# Mutating an antibody Fv against the NURF301-like bromodomain

Our target is the bromodomain of the nucleosome-remodeling factor subunit NURF301-like, from Caenorhabditis elegans.

Here is its sequence: QLTRADYTHVFELLELLLEHRMSTPFRNPVDLNEFPDYEKFIKKPMDLSTITKKVERTEYLYLSQFVNDVNQMFENAKTYNPKGNAVFKCAETMQEVFDKKLIDV

And here is the starting Fv, numbered sequentially along each chain: VH: QVQLQQSRAELARPGASVKMSCKASGYIFTDSQMQWVKQRPGQALEWIGYINPKNDNTKNNQKFKDKATLTADKSSSTAYMQLSSLTSDDSAVYYCARLGLLRSYWGQGTTLTVSS VL: DIVLTQSPAILSVTPGDSVSLSCRASQSVKINLHWYQQRSHESPRLLITYVSILASGIPSRFSGNGSGTDFTLNINSVETEDFGMYFCQQRLSEVITFGGGTKLEIK

This is the structural model for those sequences.
């Protein structure tokens, strides 16, 4: 289960992602009015605001559940957007930043 | 470097309105909510509300619903707060703030004095 | 709204003393409890976030603990720059509330 030290690491990872200049596409849920076909392709929407609320409400029991949601968020972006698209590139960069910091912690 | 620069001190008469500003730099203005906080001399901080500059959505503390109007100008990365129907109870320092998870960023404060 | 009640209102100490400041919430805020310091004529400064996590640049003499409704800010060996106001804050929902503050003053 998540320890007190794990929560410190989780908030550090979230702050790293939220403060990154490429975080904009991931800060809030995808707007279905803007992208009406999104739910056809993406079965588990995920974003940084939802992840943050889940952490704050202690809804993750294990670090792996948190990591899975972050990975799901980036995978969604790579699934919905064509390779080379700006959002796809943001997801690639942000995933690398997250993976590097996750190992270092 | 995140910075929040607030407008100069205001002197106003009862019943008037004032509009103060908070210019943001060092981050993408539309990515974060801007909070507004009131502090009367020697007293606690009171949350007024926030604005989301991306879509102009606001949420106000019920106490300030008819007192404070929050707006933002994306092109200048500036948030505004207008206070209406001023009374002596409105004399205070007003802060803008961007609240992160592990860091917070506050403006230097704008002092409003309401006197007859 | 979630009411945060701080005690004591005023705490008079000599530099080198260790002190604890209390913040009580009217309902559970889980881990969403933060502490700010405000020195005279300055903007608030984040000290502790999410109960116990030290904010960037905050010395280790500051610590926090608690959960749910009862929270404590500890200052081990108060230094002269520590005098001022201390506020707790919660942000569990979009509605932010602050405690009434504790003034830490020189004896």
């Amino acid at each position: 289960q998540l320890t007190r030290a794990d929560y410190t690491h989780v908030f550090e990872l979230l702050e790293l992602l939220l403060e990154h200049r490429m975080s904009t596409p991931f800060r809030n849920p995808v707007d279905l009015n803007e992208f009406p076909d999104y739910e056809k392709f993406i079965k588990k929407p995920m974003d940084l605001s939802t992840i943050t609320k889940k952490v704050e409400r202690t809804e993750y029991l294990y670090l792996s559940q948190f990591v899975n949601d972050v990975n799901q968020m980036f995978e969604n972006a790579k699934t919905y957007n064509p390779k080379g698209n700006a959002v796809f590139k943001c997801a690639e960069t942000m995933q690398e930043v997250f993976d590097k910091k996750l190992i270092d912690v | 470097q995140v910075q929040l620069q607030q407008s100069r001190a205001e002197l106003a008469r009862p019943g008037a309105s004032v509009k103060m500003s908070c210019k943001a730099s060092g981050y993408i203005f539309t990515d974060s909510q801007m909070q507004w906080v009131k502090q009367r001399p020697g007293q606690a901080l009171e949350w007024i509300g926030y604005i989301n500059p991306k879509n102009d959505n606001t949420k106000n503390n019920q106490k300030f619903k008819d007192k404070a109007t929050l707006t933002a100008d994306k092109s200048s990365s500036t948030a505004y707060m207008q206070l209406s129907s001023l009374t002596s109870d409105d004399s205070a320092v007003y802060y803008c703030a961007r609240l992160g998870l592990l860091r917070s960023y506050w403006g230097q404060g704008t002092t409003l004095t309401v006197s007859s | 709204d979630i009411v945060l009640t701080q005690s004591p209102a005023i705490l008079s100490v000599t530099p080198g003393d260790s002190v604890s400041l209390s913040c009580r919430a009217s309902q559970s805020v889980k881990i969403n409890l933060h502490w700010y310091q405000q020195r005279s004529h300055e903007s608030p400064r984040l000290l502790i976030t999410y109960v116990s996590i030290l904010a960037s640049g905050i010395p280790s003499r500051f610590s926090g603990n608690g959960s749910g409704t009862d929270f404590t800010l500890n200052i081990n060996s108060v230094e002269t720059e520590d005098f001022g106001m201390y506020f707790c804050q919660q942000r569990l929902s979009e509605v932010i509330t602050f405690g009434g503050g504790t003034k830490l003053e020189i004896k």

Every structure and every effect on binding that we discuss is a computed prediction, not a measurement.

## VH D31Y

If we introduce VH D31Y, what we see is steady predicted binding. This CDR-H1 aspartate rests against target T24 and R27, hydrogen bonding to T24 and, through its backbone, to R27. Tyrosine keeps all that and also reaches target R21, but the neighboring VH S32 loses its hydrogen bond to R27. Perhaps the changes cancel. The starting design remains our parent sequence, the best so far.

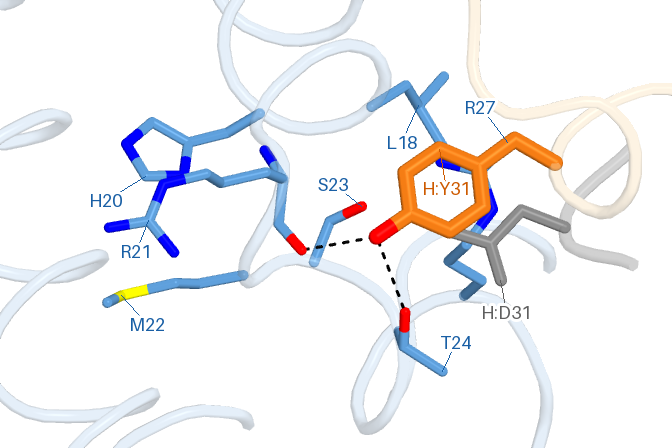
VH D31Y near target R21, T24 and R27, with the old side chain gray, the new one orange and target residues blue. Each close-up shows one of several predicted models, with close polar atoms joined by dashes; only those that persist from model to model count as bonds in the text.

## VL L92F

For predicted binding to the target, VL L92F is beneficial. Leucine in CDR-L3 only grazes target R57, whereas phenylalanine packs against it, while VL K30 eases away from that arginine. A flat aromatic ring is plausibly the better partner for arginine's long chain and planar tip. This candidate becomes the parent sequence.

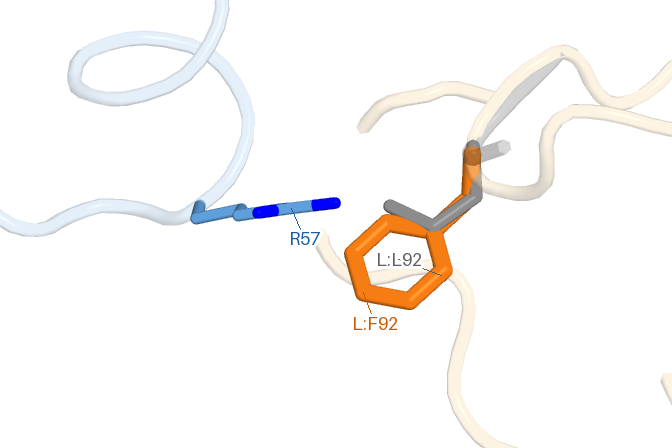
VL L92F beside target R57.

## VL K30Y

Predicted affinity for the VL K30Y candidate goes down. The CDR-L1 lysine skims target E56, R57 and T58, and tyrosine settles onto R57. Over in VH, D31 gains a salt bridge to target R27 but loses its backbone hydrogen bond there and its hold on target T24. The bulky ring may be shifting how the whole Fv sits. We keep lysine.

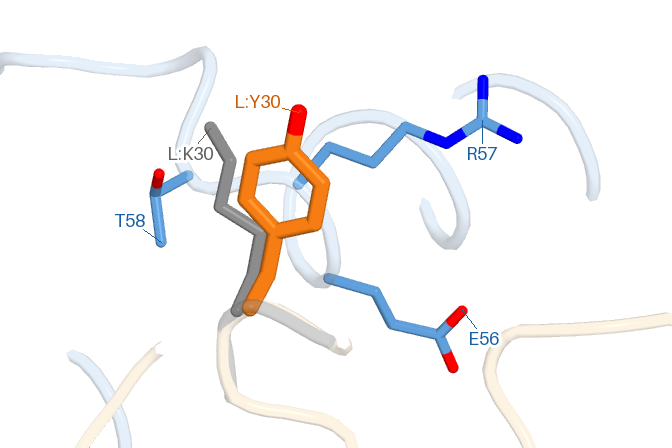
VL K30Y with target E56, R57 and T58.

## VH L102S

The computed binding outcome for VH L102S, compared with the parent sequence, is a large loss. This CDR-H3 leucine lies along a target helix, against F11, E12 and E15. With serine, the Fv cannot be placed reliably, so we have no new contacts to inspect. A small polar group probably cannot replace leucine's nonpolar surface, and leucine stays.

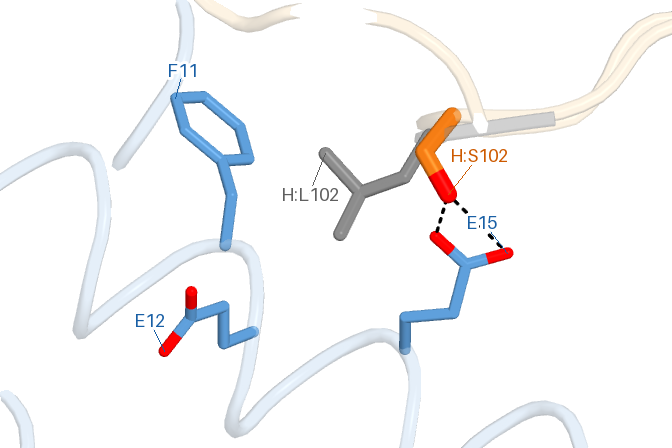
VH L102S with target F11, E12 and E15.

## VH D31H

Against the target, the VH D31H candidate is predicted to perform better than the parent sequence. Histidine preserves aspartate's hydrogen bonds to target T24 and R27 and adds a side-chain hydrogen bond to R27.

Elsewhere, VH L101 picks up target F11, VH S32 lets go of R27, and the positive VH R98 is no longer close to that arginine. But we also see these shifts with tyrosine, which likewise removes the negative charge and brings no gain. The difference may be histidine's extra bond, or the bond from the VH L101 backbone to target E15 that the tyrosine candidate loses. We carry D31H forward alongside VL L92F.

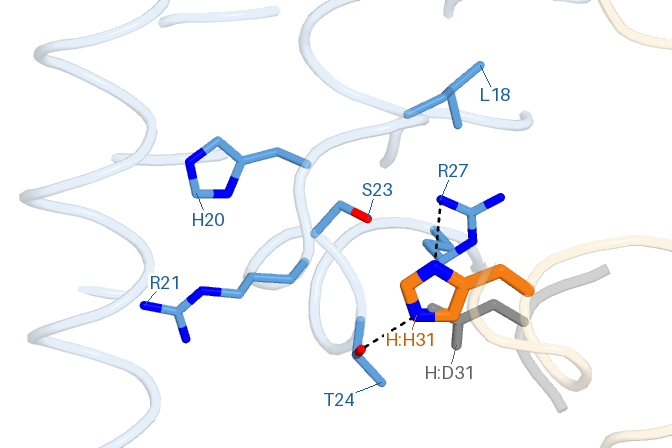
VH D31H near target R21, T24 and R27.

## VL Y50D

If we introduce VL Y50D, what we see is far looser predicted binding. This CDR-L2 tyrosine packs against target F11 and E56 and hydrogen bonds to E56. The aspartate candidate yields no trustworthy arrangement of the complex. The likely costs are losing the ring and bringing a negative charge near a glutamate, so we keep tyrosine.

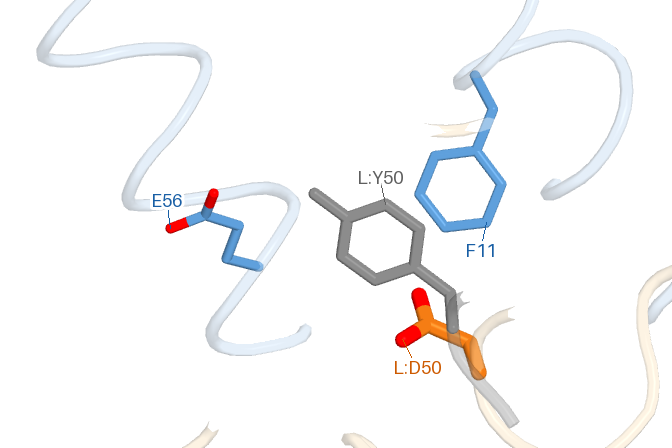
VL Y50D beside target F11 and E56.

## VH G100T

For modelled binding, VH G100T is beneficial. Glycine in CDR-H3 has no side chain and hardly meets target E15. Threonine forms a hydrogen bond with it. A hydroxyl is a good donor for a carboxylate, which probably explains the gain. This mutation joins the parent sequence.

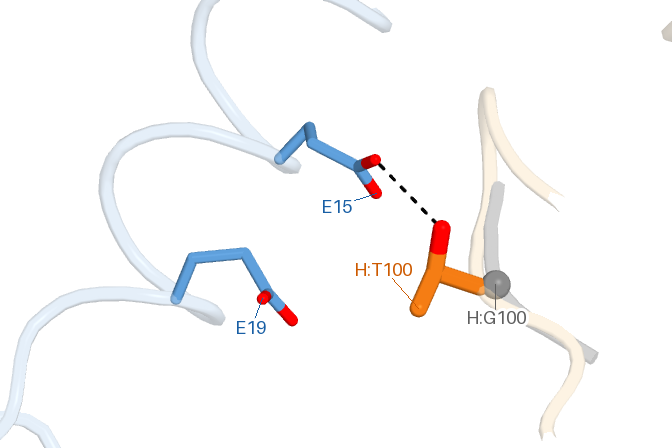
VH G100T with target E15 and E19.

## VH I28M

Predicted affinity for the VH I28M candidate stays about the same. Isoleucine in CDR-H1 leans on target R21, and methionine does likewise. Either nonpolar side chain, branched or flexible, seems adequate for this contact, and the parent sequence is unchanged.

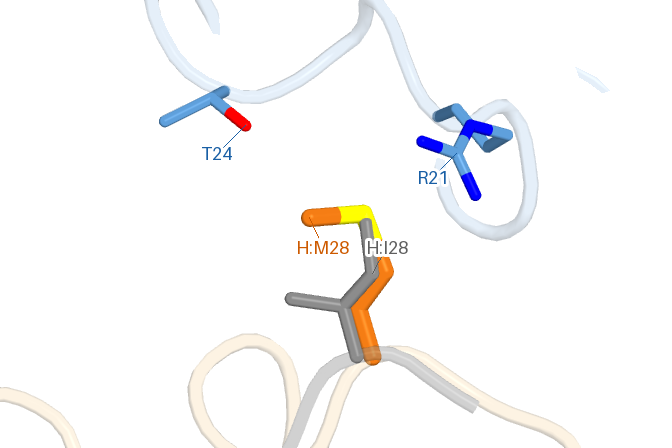
VH I28M near target R21 and T24.

## VL K30E

The computed binding outcome for VL K30E, relative to the parent sequence, is a wash. In the current model, lysine packs against target R57, and so does glutamate. You might expect the reversed charge to help beside an arginine, but no salt bridge appears. Recalling the loss with tyrosine, we might infer that shape matters more than charge here. Lysine stays.

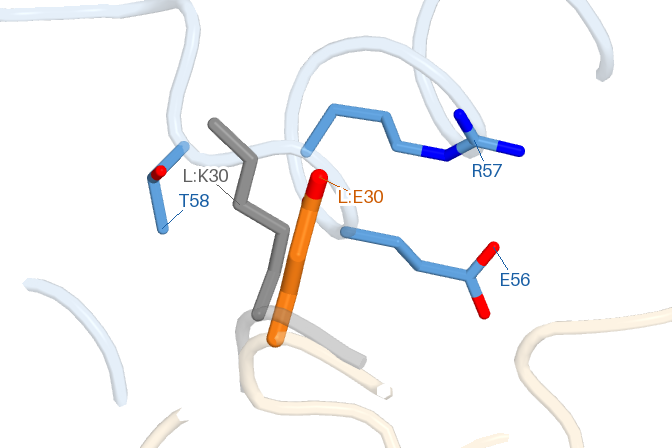
VL K30E with target E56, R57 and T58.

## VH T100S

Against the target, the VH T100S candidate is predicted to perform on par with the parent sequence. Serine hydrogen bonds to target E15 just as threonine does. That suggests the advantage over glycine comes from the hydroxyl, with threonine's methyl group adding little. We continue with threonine.

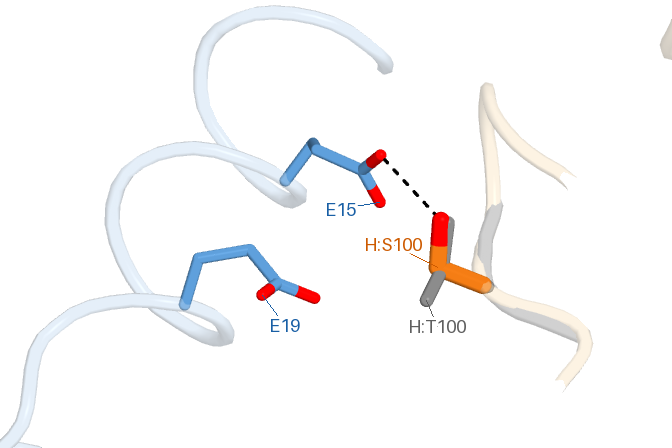
VH T100S with target E15 and E19.

## VL Y50V

If we introduce VL Y50V, what we see is looser predicted binding. Valine still touches target F11, but gives up tyrosine's packing and hydrogen bond with target E56, plus the backbone hydrogen bond this position now makes to target R4. VL I31 also slips off E56, although VL N32 gains a bond to that residue's backbone.

The loss is milder than with aspartate, so nonpolar contact with F11 apparently does part of tyrosine's job. We keep tyrosine.

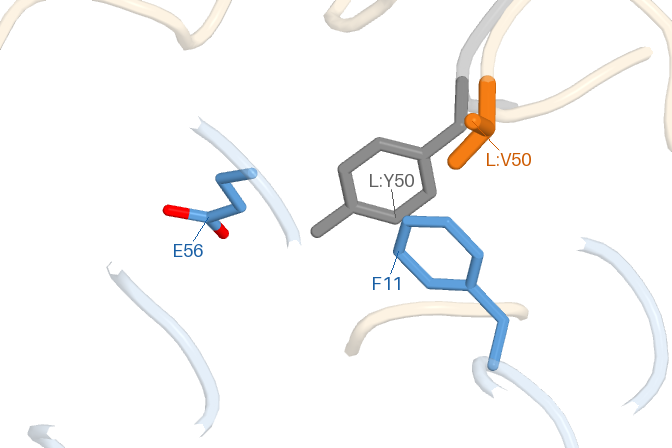
VL Y50V beside target F11 and E56.

## VH K54R

For predicted binding, VH K54R is neutral. This CDR-H2 lysine only brushes target N28, and arginine does no more. We are exchanging positive side chains at the rim of the interface, where little seems to be at stake. The parent sequence stands.

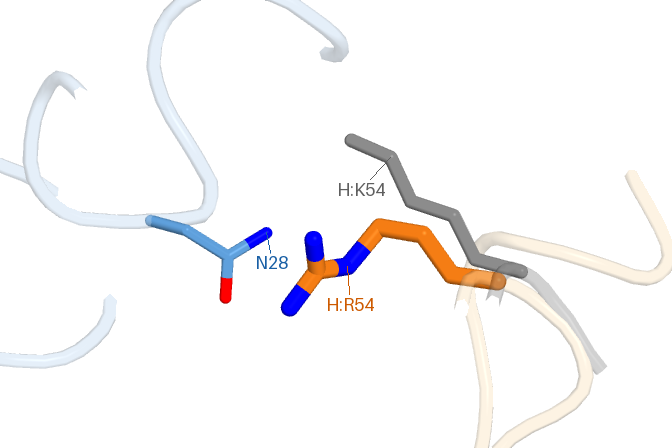
VH K54R near target N28.

## VL Y50E

Predicted affinity for the VL Y50E candidate goes down sharply. Tyrosine engages target R4, F11 and E56, while glutamate leaves us without a dependable model of the complex. Its extra length over aspartate offers no rescue. Since both acids fare worse than valine, negative charge beside F11 and E56 probably adds to the cost of losing the ring. Tyrosine stays.

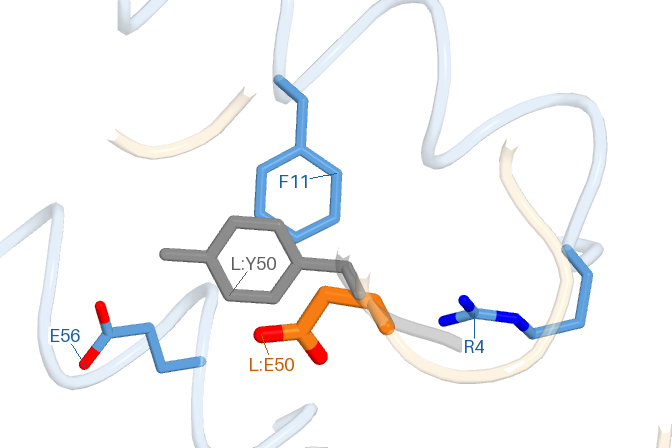
VL Y50E with target R4, F11 and E56.

## VH R103Y

The modelled binding outcome for VH R103Y, set against the parent sequence, is a wash. Despite their opposite charges, this CDR-H3 arginine makes only glancing contact with target E15. Tyrosine does pack against E15, which reminds us that an added contact need not improve a design. We retain arginine.

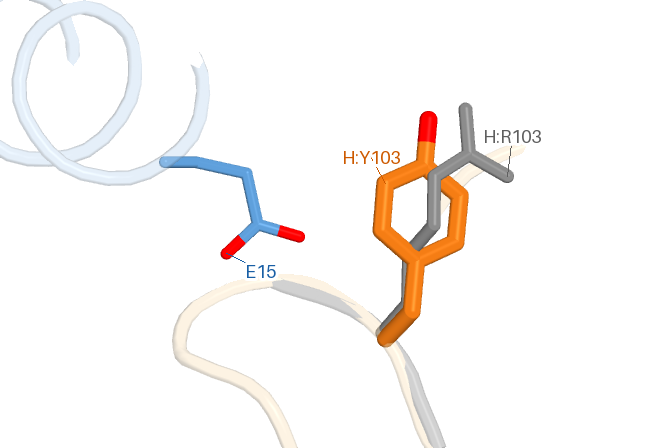
VH R103Y beside target E15.

## VH R103K

Against the target, the VH R103K candidate is expected to perform about as well as the parent sequence. Lysine, like arginine, scarcely reaches target E15. With tyrosine also tolerated, this position seems to depend little on charge or shape, and we leave it alone.

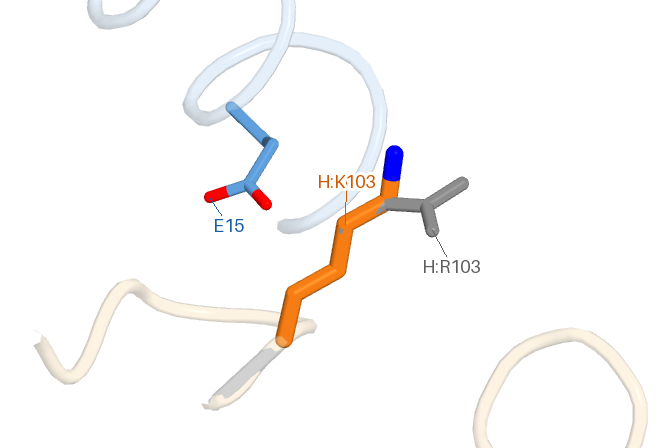
VH R103K beside target E15.

## VL F92W

If we introduce VL F92W, what we see is steady predicted binding. In the current parent sequence, phenylalanine touches target R57 only lightly, and tryptophan restores fuller packing. An aromatic ring may be enough here, though contact with R57 alone does not explain why phenylalanine beats leucine and ties with tryptophan. Phenylalanine stays.

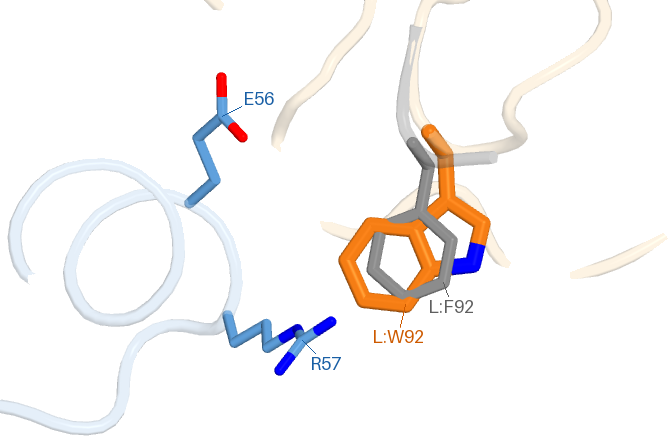
VL F92W near target E56 and R57.

## VH D31H + VH G100T + VL L92F

Our best design overall is VH D31H + VH G100T + VL L92F. Its predicted binding is far better than that of the starting Fv, and its interface is modelled with confidence.

Here is its sequence: VH: QVQLQQSRAELARPGASVKMSCKASGYIFTHSQMQWVKQRPGQALEWIGYINPKNDNTKNNQKFKDKATLTADKSSSTAYMQLSSLTSDDSAVYYCARLTLLRSYWGQGTTLTVSS VL: DIVLTQSPAILSVTPGDSVSLSCRASQSVKINLHWYQQRSHESPRLLITYVSILASGIPSRFSGNGSGTDFTLNINSVETEDFGMYFCQQRFSEVITFGGGTKLEIK

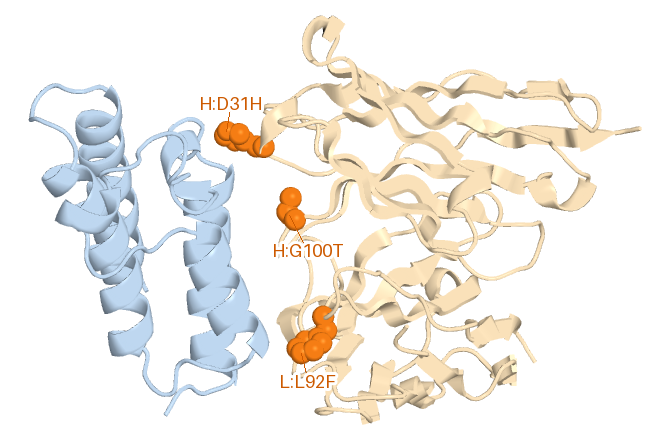
The whole final complex, with the target pale blue, the Fv pale orange and the side chains of VH D31H + VH G100T + VL L92F as orange spheres.

So what does this target want? The predictions favor nonpolar cover around target F11, supplied by VH L101 and L102 and by VL I31, Y50 and I53. Of those, we have tested VH 102, where leucine far outdoes serine, and VL 50, where tyrosine offers both a ring for F11 and a hydroxyl for target E56.

Around that patch, the predictions favor a small hydroxyl side chain at VH 100 for target E15, and an aromatic ring at VL 92 near target R57. They also favor histidine at VH 31 against target T24 and R27, although its side-chain bond to R27 is absent from the final model. The salt bridge from VH R98 to target E19 and the hydrogen bonds from VL N32 to target E56 and VL S52 to target R4 are present but untested.

VH 28, 54 and 103 accept the mutations we have seen without predicted benefit. What the predictions warn against is tyrosine at VL 30, valine at VL 50 and, above all, an acid at VL 50 or a small polar residue such as serine at VH 102.